# Mutating a nanobody against thioredoxin

The target is thioredoxin from Enterobacterales.

Target sequence: MLDHYTVALEQWKGKQVYLNFWSASCGGCLAEMAALDKLSQQYPQDIVVVAINTDPQQVDISPLLAQRNISYPVIRDQLGITQERYQVIGTPTSFMIDRNGKVTELHQGARNEKDLTLLFQQWATGA

Starting nanobody (the binder), numbered sequentially like the target: DVQLVESGGGLVQPGGSLRLSCAASESISDYAIMAWYRQGPGEQRELVAVIILDLPGIYADSVKGRFTISRDNAKNMVYLLMSNLRPEDTAVYYCNRLYRDPWGQGTQVTVSS

Computed backbone of the complex, before any changes:
Amino acid sequence: MLDHYTVALEQWKGKQVYLNFWSASCGGCLAEMAALDKLSQQYPQDIVVVAINTDPQQVDISPLLAQRNISYPVIRDQLGITQERYQVIGTPTSFMIDRNGKVTELHQGARNEKDLTLLFQQWATGA
Amino acid sequence: DVQLVESGGGLVQPGGSLRLSCAASESISDYAIMAWYRQGPGEQRELVAVIILDLPGIYADSVKGRFTISRDNAKNMVYLLMSNLRPEDTAVYYCNRLYRDPWGQGTQVTVSS
Repeated sequence: MLDHYTVALEQWKGKQVYLNFWSASCGGCLAEMAALDKLSQQYPQDIVVVAINTDPQQVDISPLLAQRNISYPVIRDQLGITQERYQVIGTPTSFMIDRNGKVTELHQGARNEKDLTLLFQQWATGA
Repeated sequence: DVQLVESGGGLVQPGGSLRLSCAASESISDYAIMAWYRQGPGEQRELVAVIILDLPGIYADSVKGRFTISRDNAKNMVYLLMSNLRPEDTAVYYCNRLYRDPWGQGTQVTVSS
């Protein structure tokens, strides 16, 4: 599942990370996907989108990702440990991580495309 | 001003194991992403393992299945457990966030002939 991640490691160098927890039954998560994918491709030098899937392992998310043409990396939280330790109570939940690797913002809930676009635009140009 | 101190390196025979440790000068609980790098003689520093929060580690192909990255936020530590070591693993090993100054001094791992 994470076998393609070796190539992706170089993509993270010097970038801000938008870490997004999502599930297949989450309508707000699914509504954000196209915008997140589009934005992840618009700022490839500044921002990496990484999604953490919270579904149980027996849920096959591959068809959903393929149907929606998602290109950003998706990681499964197979044991639910990260969700529990970071108290990710609902989805979507996102963490904004600066170039130093520090979490600078936690946001619960979906954003519409306009708000995501403004957020990424401002974040990519921030010092 | 975060400072990172790597330790646990040494001379080991092929097939051996080592556990590297990284102590940070400030709490690492705020750092969602931590990583281990290595630099062989005359080479550039390369990324070998990444940990995001407490998710399973992500590894370079050359070390996958042999190295395990972990973190202990309560102890302010990041670890790299290395097993089945090979001569090509000989390098100075560094921990850090994603390619960010400052770097520590690193810890030398030498896998003898």

All structures and outcomes here are computed predictions, untested by experiment.

## CDR2 and its neighbouring loops

Q: In round 1, what does D54S do to the binder's CDR2?

A: It gives a poorer predicted binder, so the starting design remains the incumbent, the best so far. D54 forms a salt bridge with target R85, whereas the serine variant has no reliable pose. A short, neutral side chain cannot replace that charge pairing, which probably explains the loss.

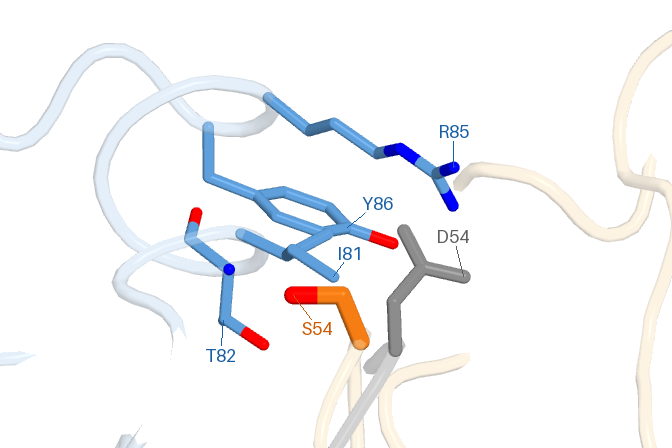
D54S overlaid on the earlier pose near target R85 and Y86, with the old side chain gray, the new one orange and target residues blue. Throughout, dashed lines are the polar contacts of just the one model drawn; the text counts only contacts that most of the models share.

Q: How does L55I+L98Q fare in round 2?

A: The pair is expected to enhance affinity and becomes the incumbent. In CDR3, L98 lay against target W12; glutamine instead hydrogen-bonds to the backbone at target G14, K15 and G101. In CDR2, I55 keeps target I52 and T82 but leaves D77. The new hydrogen bonds are a plausible cause, though neither mutation is tested alone.

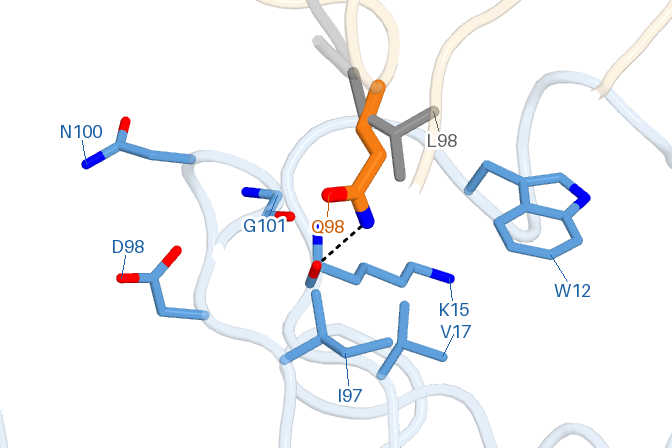
L98Q near target W12, K15 and G101.

Q: Round 3 tries I33E+L53F. What follows?

A: Predicted binding is about unchanged, and the incumbent stays. Beyond target T82 and Y86, the larger F53 reaches L19, F21, F95 and V103. In CDR1, charged E33 only grazes target W12 and V17, where isoleucine packed. A gain and a loss may be cancelling.

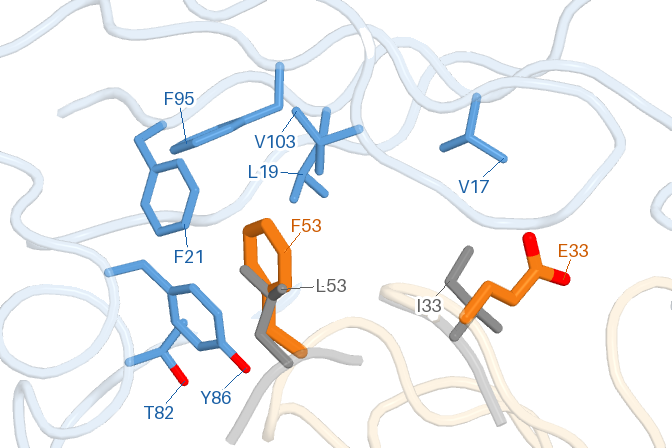
L53F and I33E with target V17, L19, F21 and F95.

Q: What about D54W+R100E in round 4?

A: This variant is far inferior by the score and is dropped. No dependable pose emerges. Tryptophan cannot reproduce D54's salt bridge to target R85 or its acceptor role toward Y86, while glutamate reverses a CDR3 charge beside target R99. Either could hurt.

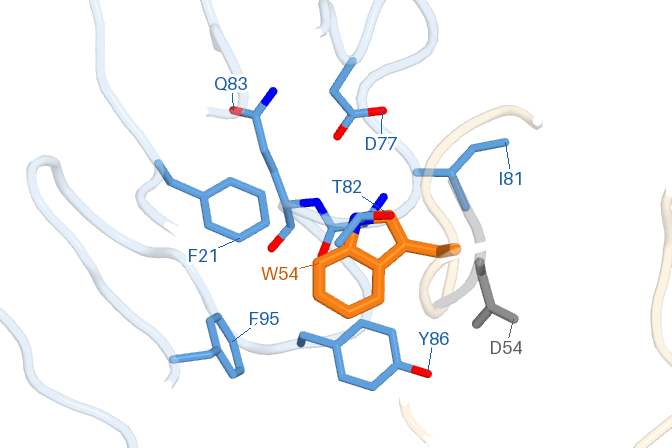
D54W on the earlier pose, near target F21, T82 and Y86.

## Around target W12 and V17

Q: Round 5 makes the single mutation V50I in CDR2. Does it matter?

A: Yes, it yields a better predicted binder and the new incumbent. V50 had no consistent contact, but isoleucine meets target L9 and W12. Its extra carbon apparently bridges a gap to this hydrophobic surface. Binder I33 and L47 also gain backbone hydrogen bonds, to target G101 and E10 respectively, while binder Q98 loses its bond to G101.

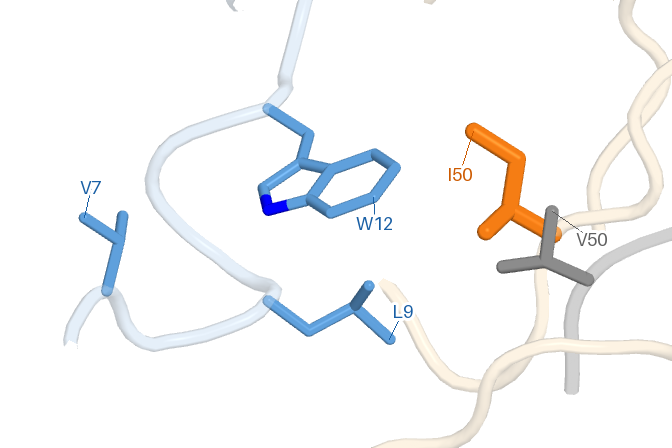
V50I beside target V7, L9 and W12.

Q: Where does I33T+R100W lead in round 6?

A: Affinity is expected to fall sharply, so neither mutation is kept. I33 packed against target V17, I97 and G101, and R100 hydrogen-bonded to target N100; the variant cannot be placed with confidence. Threonine offers less nonpolar surface and tryptophan adds bulk, but glutamate at 33 passed in round 3, so polarity there is an incomplete explanation.

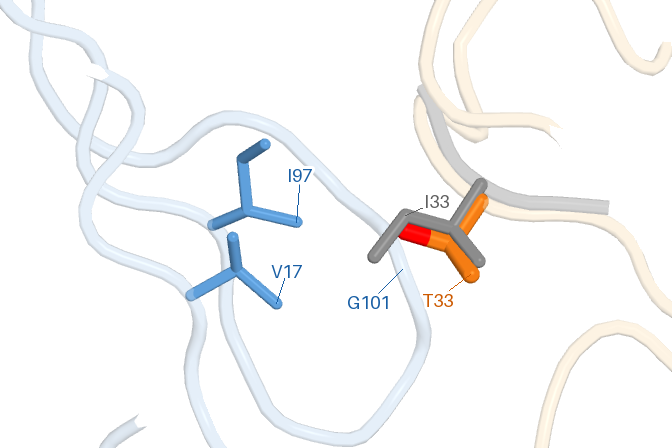
I33T near target V17, I97 and G101.

Q: And I58V+R100K in round 7?

A: It is superior by the score and takes over as incumbent. V58 in CDR2 retains target L9, W12 and I75 while giving up L2. K100 merely brushes target R99 and N100, losing arginine's hydrogen bond. These losses do not explain the gain, but binder D54 adds a backbone hydrogen bond to target T82 and binder I55 reaches I75, so CDR2 may sit more snugly.

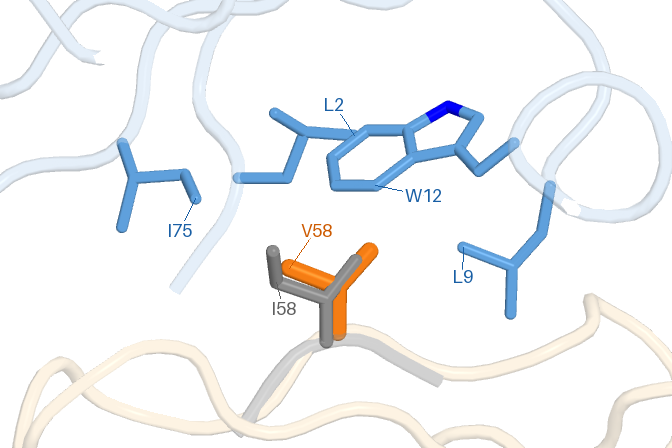
I58V among target L2, L9, W12 and I75.

Q: What is the effect of I52V+Y99R in round 8?

A: A much poorer predicted binder results, and it is set aside. Binder I52 rested on target W12 and L19, and binder Y99 on target K13; now there is no credible pose. Valine may underfill the hydrophobic patch, and arginine may be repelled by the lysine.

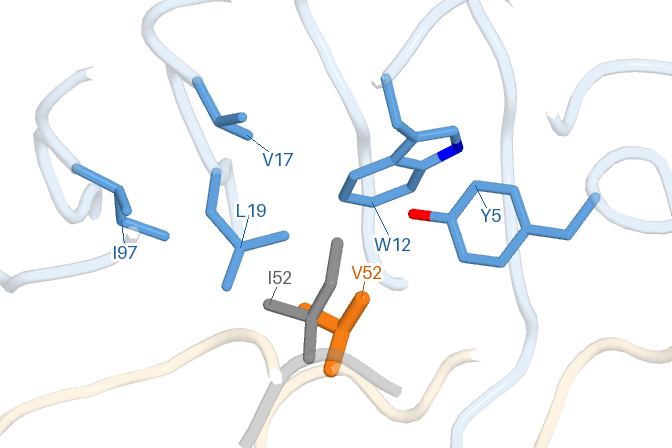
I52V near target W12, V17 and L19.

## The CDR3 and CDR2 footholds

Q: Round 9 brings Q98L+K100E. How does it compare?

A: It is expected to reduce affinity greatly, leaving the incumbent in place. Q98 hydrogen-bonded to the backbone of target W12 and K15, which leucine's side chain cannot do; L98 simply leans on W12. E100 loses even lysine's faint contacts. Framework residues R45 and L47 also lose backbone hydrogen bonds to target K13 and E10, suggesting a wider loosening.

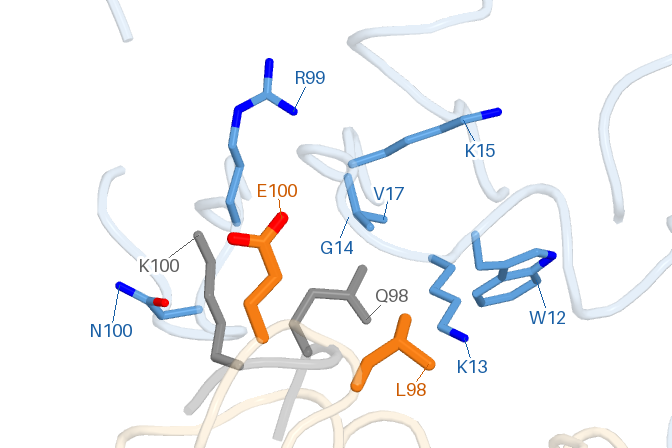
Q98L and K100E near target W12, K15, R99 and N100.

Q: What happens with I33L+I55F in round 10?

A: By the score it is far inferior, and it is discarded. L33 keeps the backbone bond to target G101 but trades V17 and I97 for W12. F55 gains target F21 and D77, yet loses L19, I75 and the backbone bond to T82. The same two framework bonds disappear. Both replacements are hydrophobic, so shape is the likely problem.

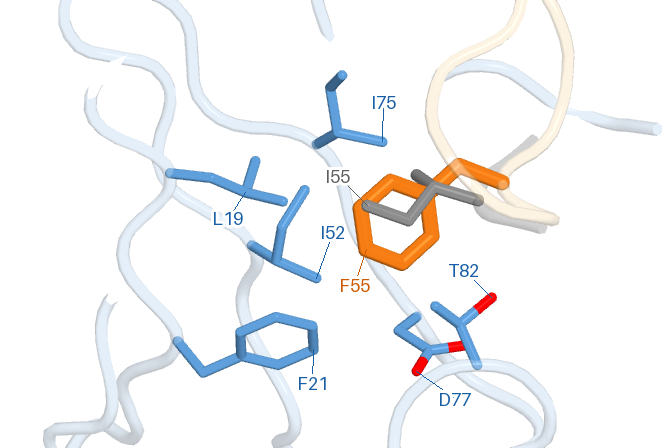
I55F among target L19, F21, I75, D77 and T82.

## The surface by target T82, R85 and Y86

Q: In round 11, how does D30F+D54F perform?

A: Predicted binding is far poorer, so the incumbent holds. The variant finds no settled pose. D30 in CDR1 only skimmed target G101, K102 and V103, whereas D54 bonded to T82, R85 and Y86. Losing the carboxylate at 54 is the stronger suspect, given round 1.

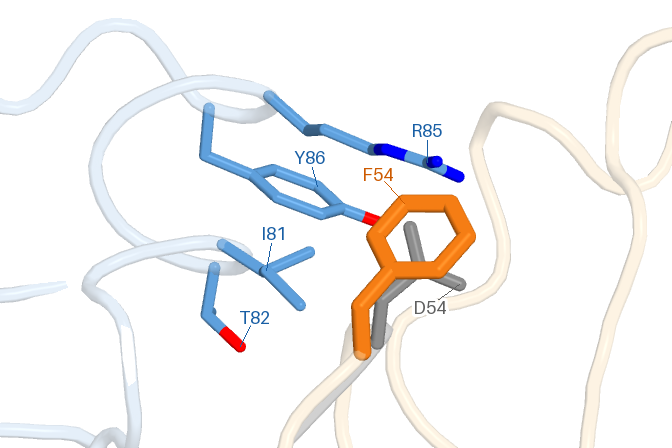
D54F near target T82, R85 and Y86.

Q: Round 12 changes the same positions with D30T+D54K. What is the result?

A: A large drop in affinity is expected, and the pair is rejected. The pose is again uncertain. Threonine alters a marginal contact, while lysine would set a positive charge against target R85. Every replacement tried at 54 removes the negative charge, consistent with that salt bridge being an anchor.

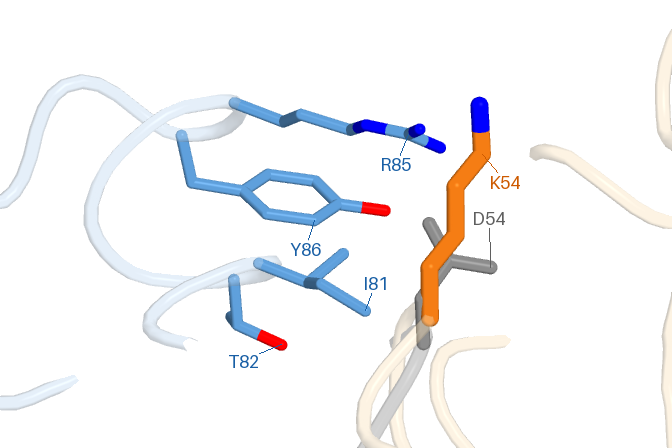
D54K near target I81, T82, R85 and Y86.

Q: What does L53Q do by itself in round 13?

A: It makes a far poorer predicted binder and is not retained. L53 nestles among target L19, F21, T82 and Y86, but with glutamine no trustworthy pose appears. This largely nonpolar pocket probably cannot satisfy an amide's hydrogen-bonding needs, whereas it accepted phenylalanine in round 3.

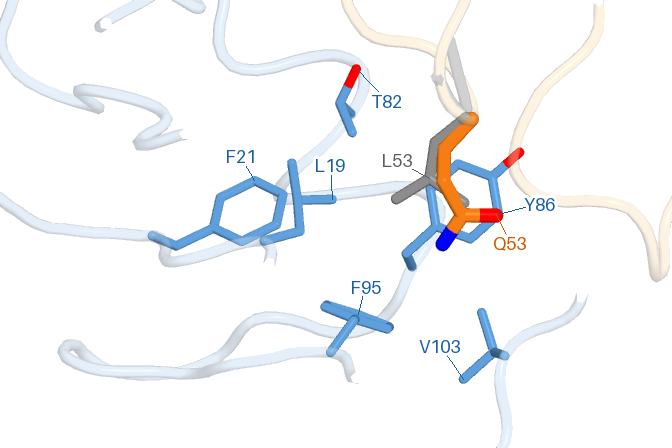
L53Q on the earlier pose, among target L19, F21, T82 and Y86.

Q: How does round 14 go, with I55L+Y99V?

A: The variant scores as far inferior, and the incumbent stands. I55 packed against target L19, I52, I75 and T82, and Y99 against target K13; the variant's placement is unresolved. Leucine at 55 was compatible with a pose in the starting design, so suspicion leans toward the lost tyrosine ring, without proof.

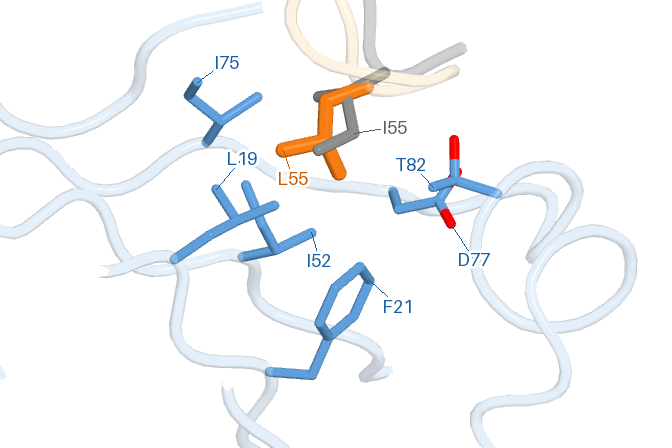
I55L on the earlier pose, near target L19, I52, I75 and T82.

## The patch at target W12 and the loop at G101

Q: What comes of I52F+R97H in round 15?

A: It is expected to reduce affinity and is not adopted. F52 keeps target W12 and L19 and adds target V50 and I75. H97 in CDR3 hydrogen-bonds to the backbone of target N100, which arginine scarcely reached. However, binder I33 stops packing against target G101, R45 loses its bond to target K13, and L47 shifts off target L9. The new contacts may displace more useful ones.

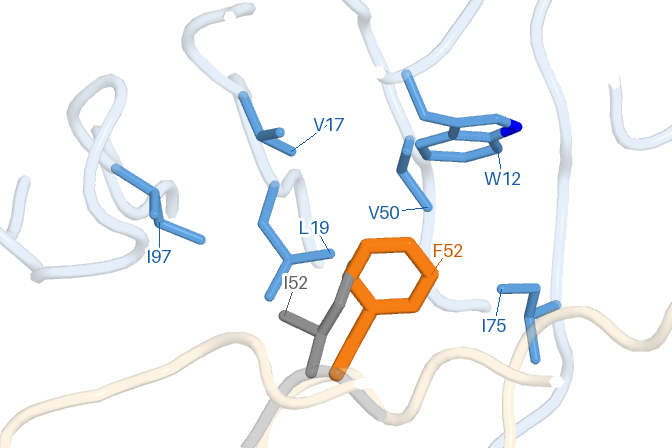
I52F among target W12, L19, V50 and I75.

Q: Round 16 alters CDR1 with Y31S+A32V. What is predicted?

A: A much poorer binder, so the incumbent is unchanged. Y31 lay along target K102, while A32 touched target I97 and made a backbone hydrogen bond with G101. The variant has no convincing pose. Serine removes the ring, and branched valine may crowd the close backbone pairing.

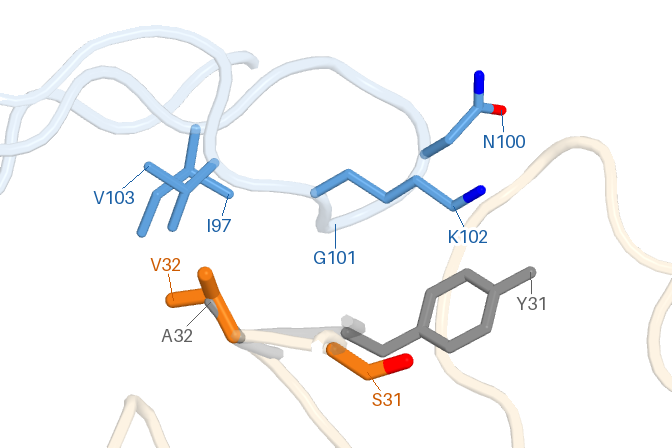
A32V and Y31S on the earlier pose, near target I97, G101 and K102.

Q: In round 17, what does V58I+Q98L do?

A: It proves far inferior by the score and is not carried forward. I58 keeps target W12 and I75 but loses L9. As in round 9, L98 exchanges hydrogen bonds to the target backbone for packing on W12. That repetition points toward glutamine's importance, although both rounds include a second mutation.

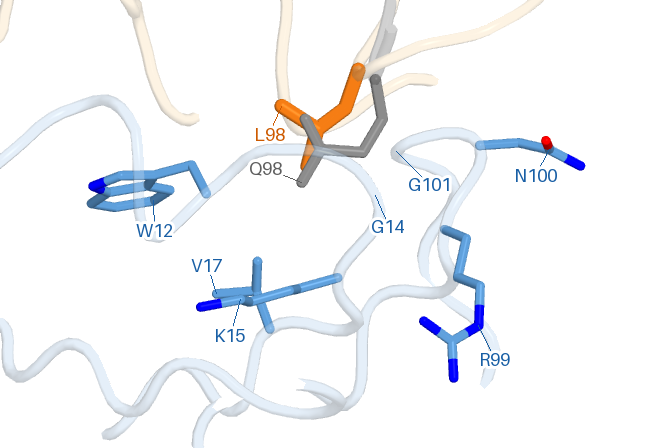
Q98L near target W12, G14 and K15.

## The resulting design

The best design is the round 7 incumbent, carrying V50I+L55I+I58V+L98Q+R100K. It is a far better predicted binder than the start, with a confidently modelled interface.

Final sequence: DVQLVESGGGLVQPGGSLRLSCAASESISDYAIMAWYRQGPGEQRELVAIIILDIPGVYADSVKGRFTISRDNAKNMVYLLMSNLRPEDTAVYYCNRQYKDPWGQGTQVTVSS

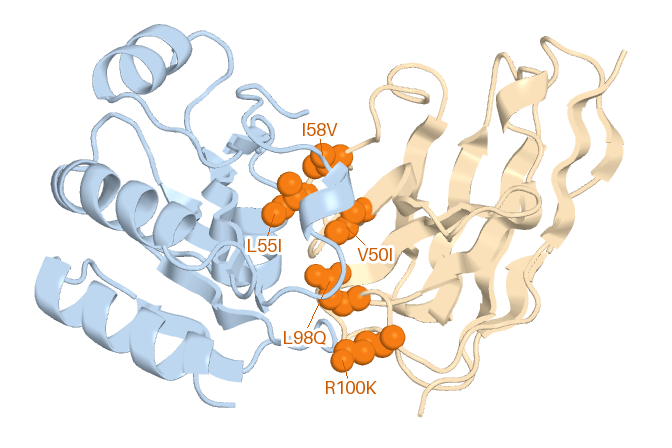
The final complex, with the target pale blue, the binder pale orange and side chains that differ from the start as orange spheres.

## What thioredoxin wants from a binder

The predictions favor a hydrophobic CDR2 with one well-placed negative charge. Binder D54 pairs with target R85 and Y86, and L53 fills the pocket at target L19 and F21, where phenylalanine may also serve. Binder I50, I52, I55 and V58 cover the surface around target L9, W12, L19 and I75. Single mutations support positions 50, 53 and 54; the other preferences are inferred from pairs.

On the flanks, the predictions favor binder Q98 for hydrogen bonds to the target backbone, and A32 and I33 for close pairing with target G101. Binder Y31 and Y99 supply rings that rest on target K102 and K13.

They disfavor removing the charge at binder position 54 or putting a polar amide at 53 and, less certainly, leucine at 98 or aromatic bulk at 52 and 55. Added contacts are not enough in themselves: the favored side chains fit while preserving the surrounding backbone hydrogen bonds.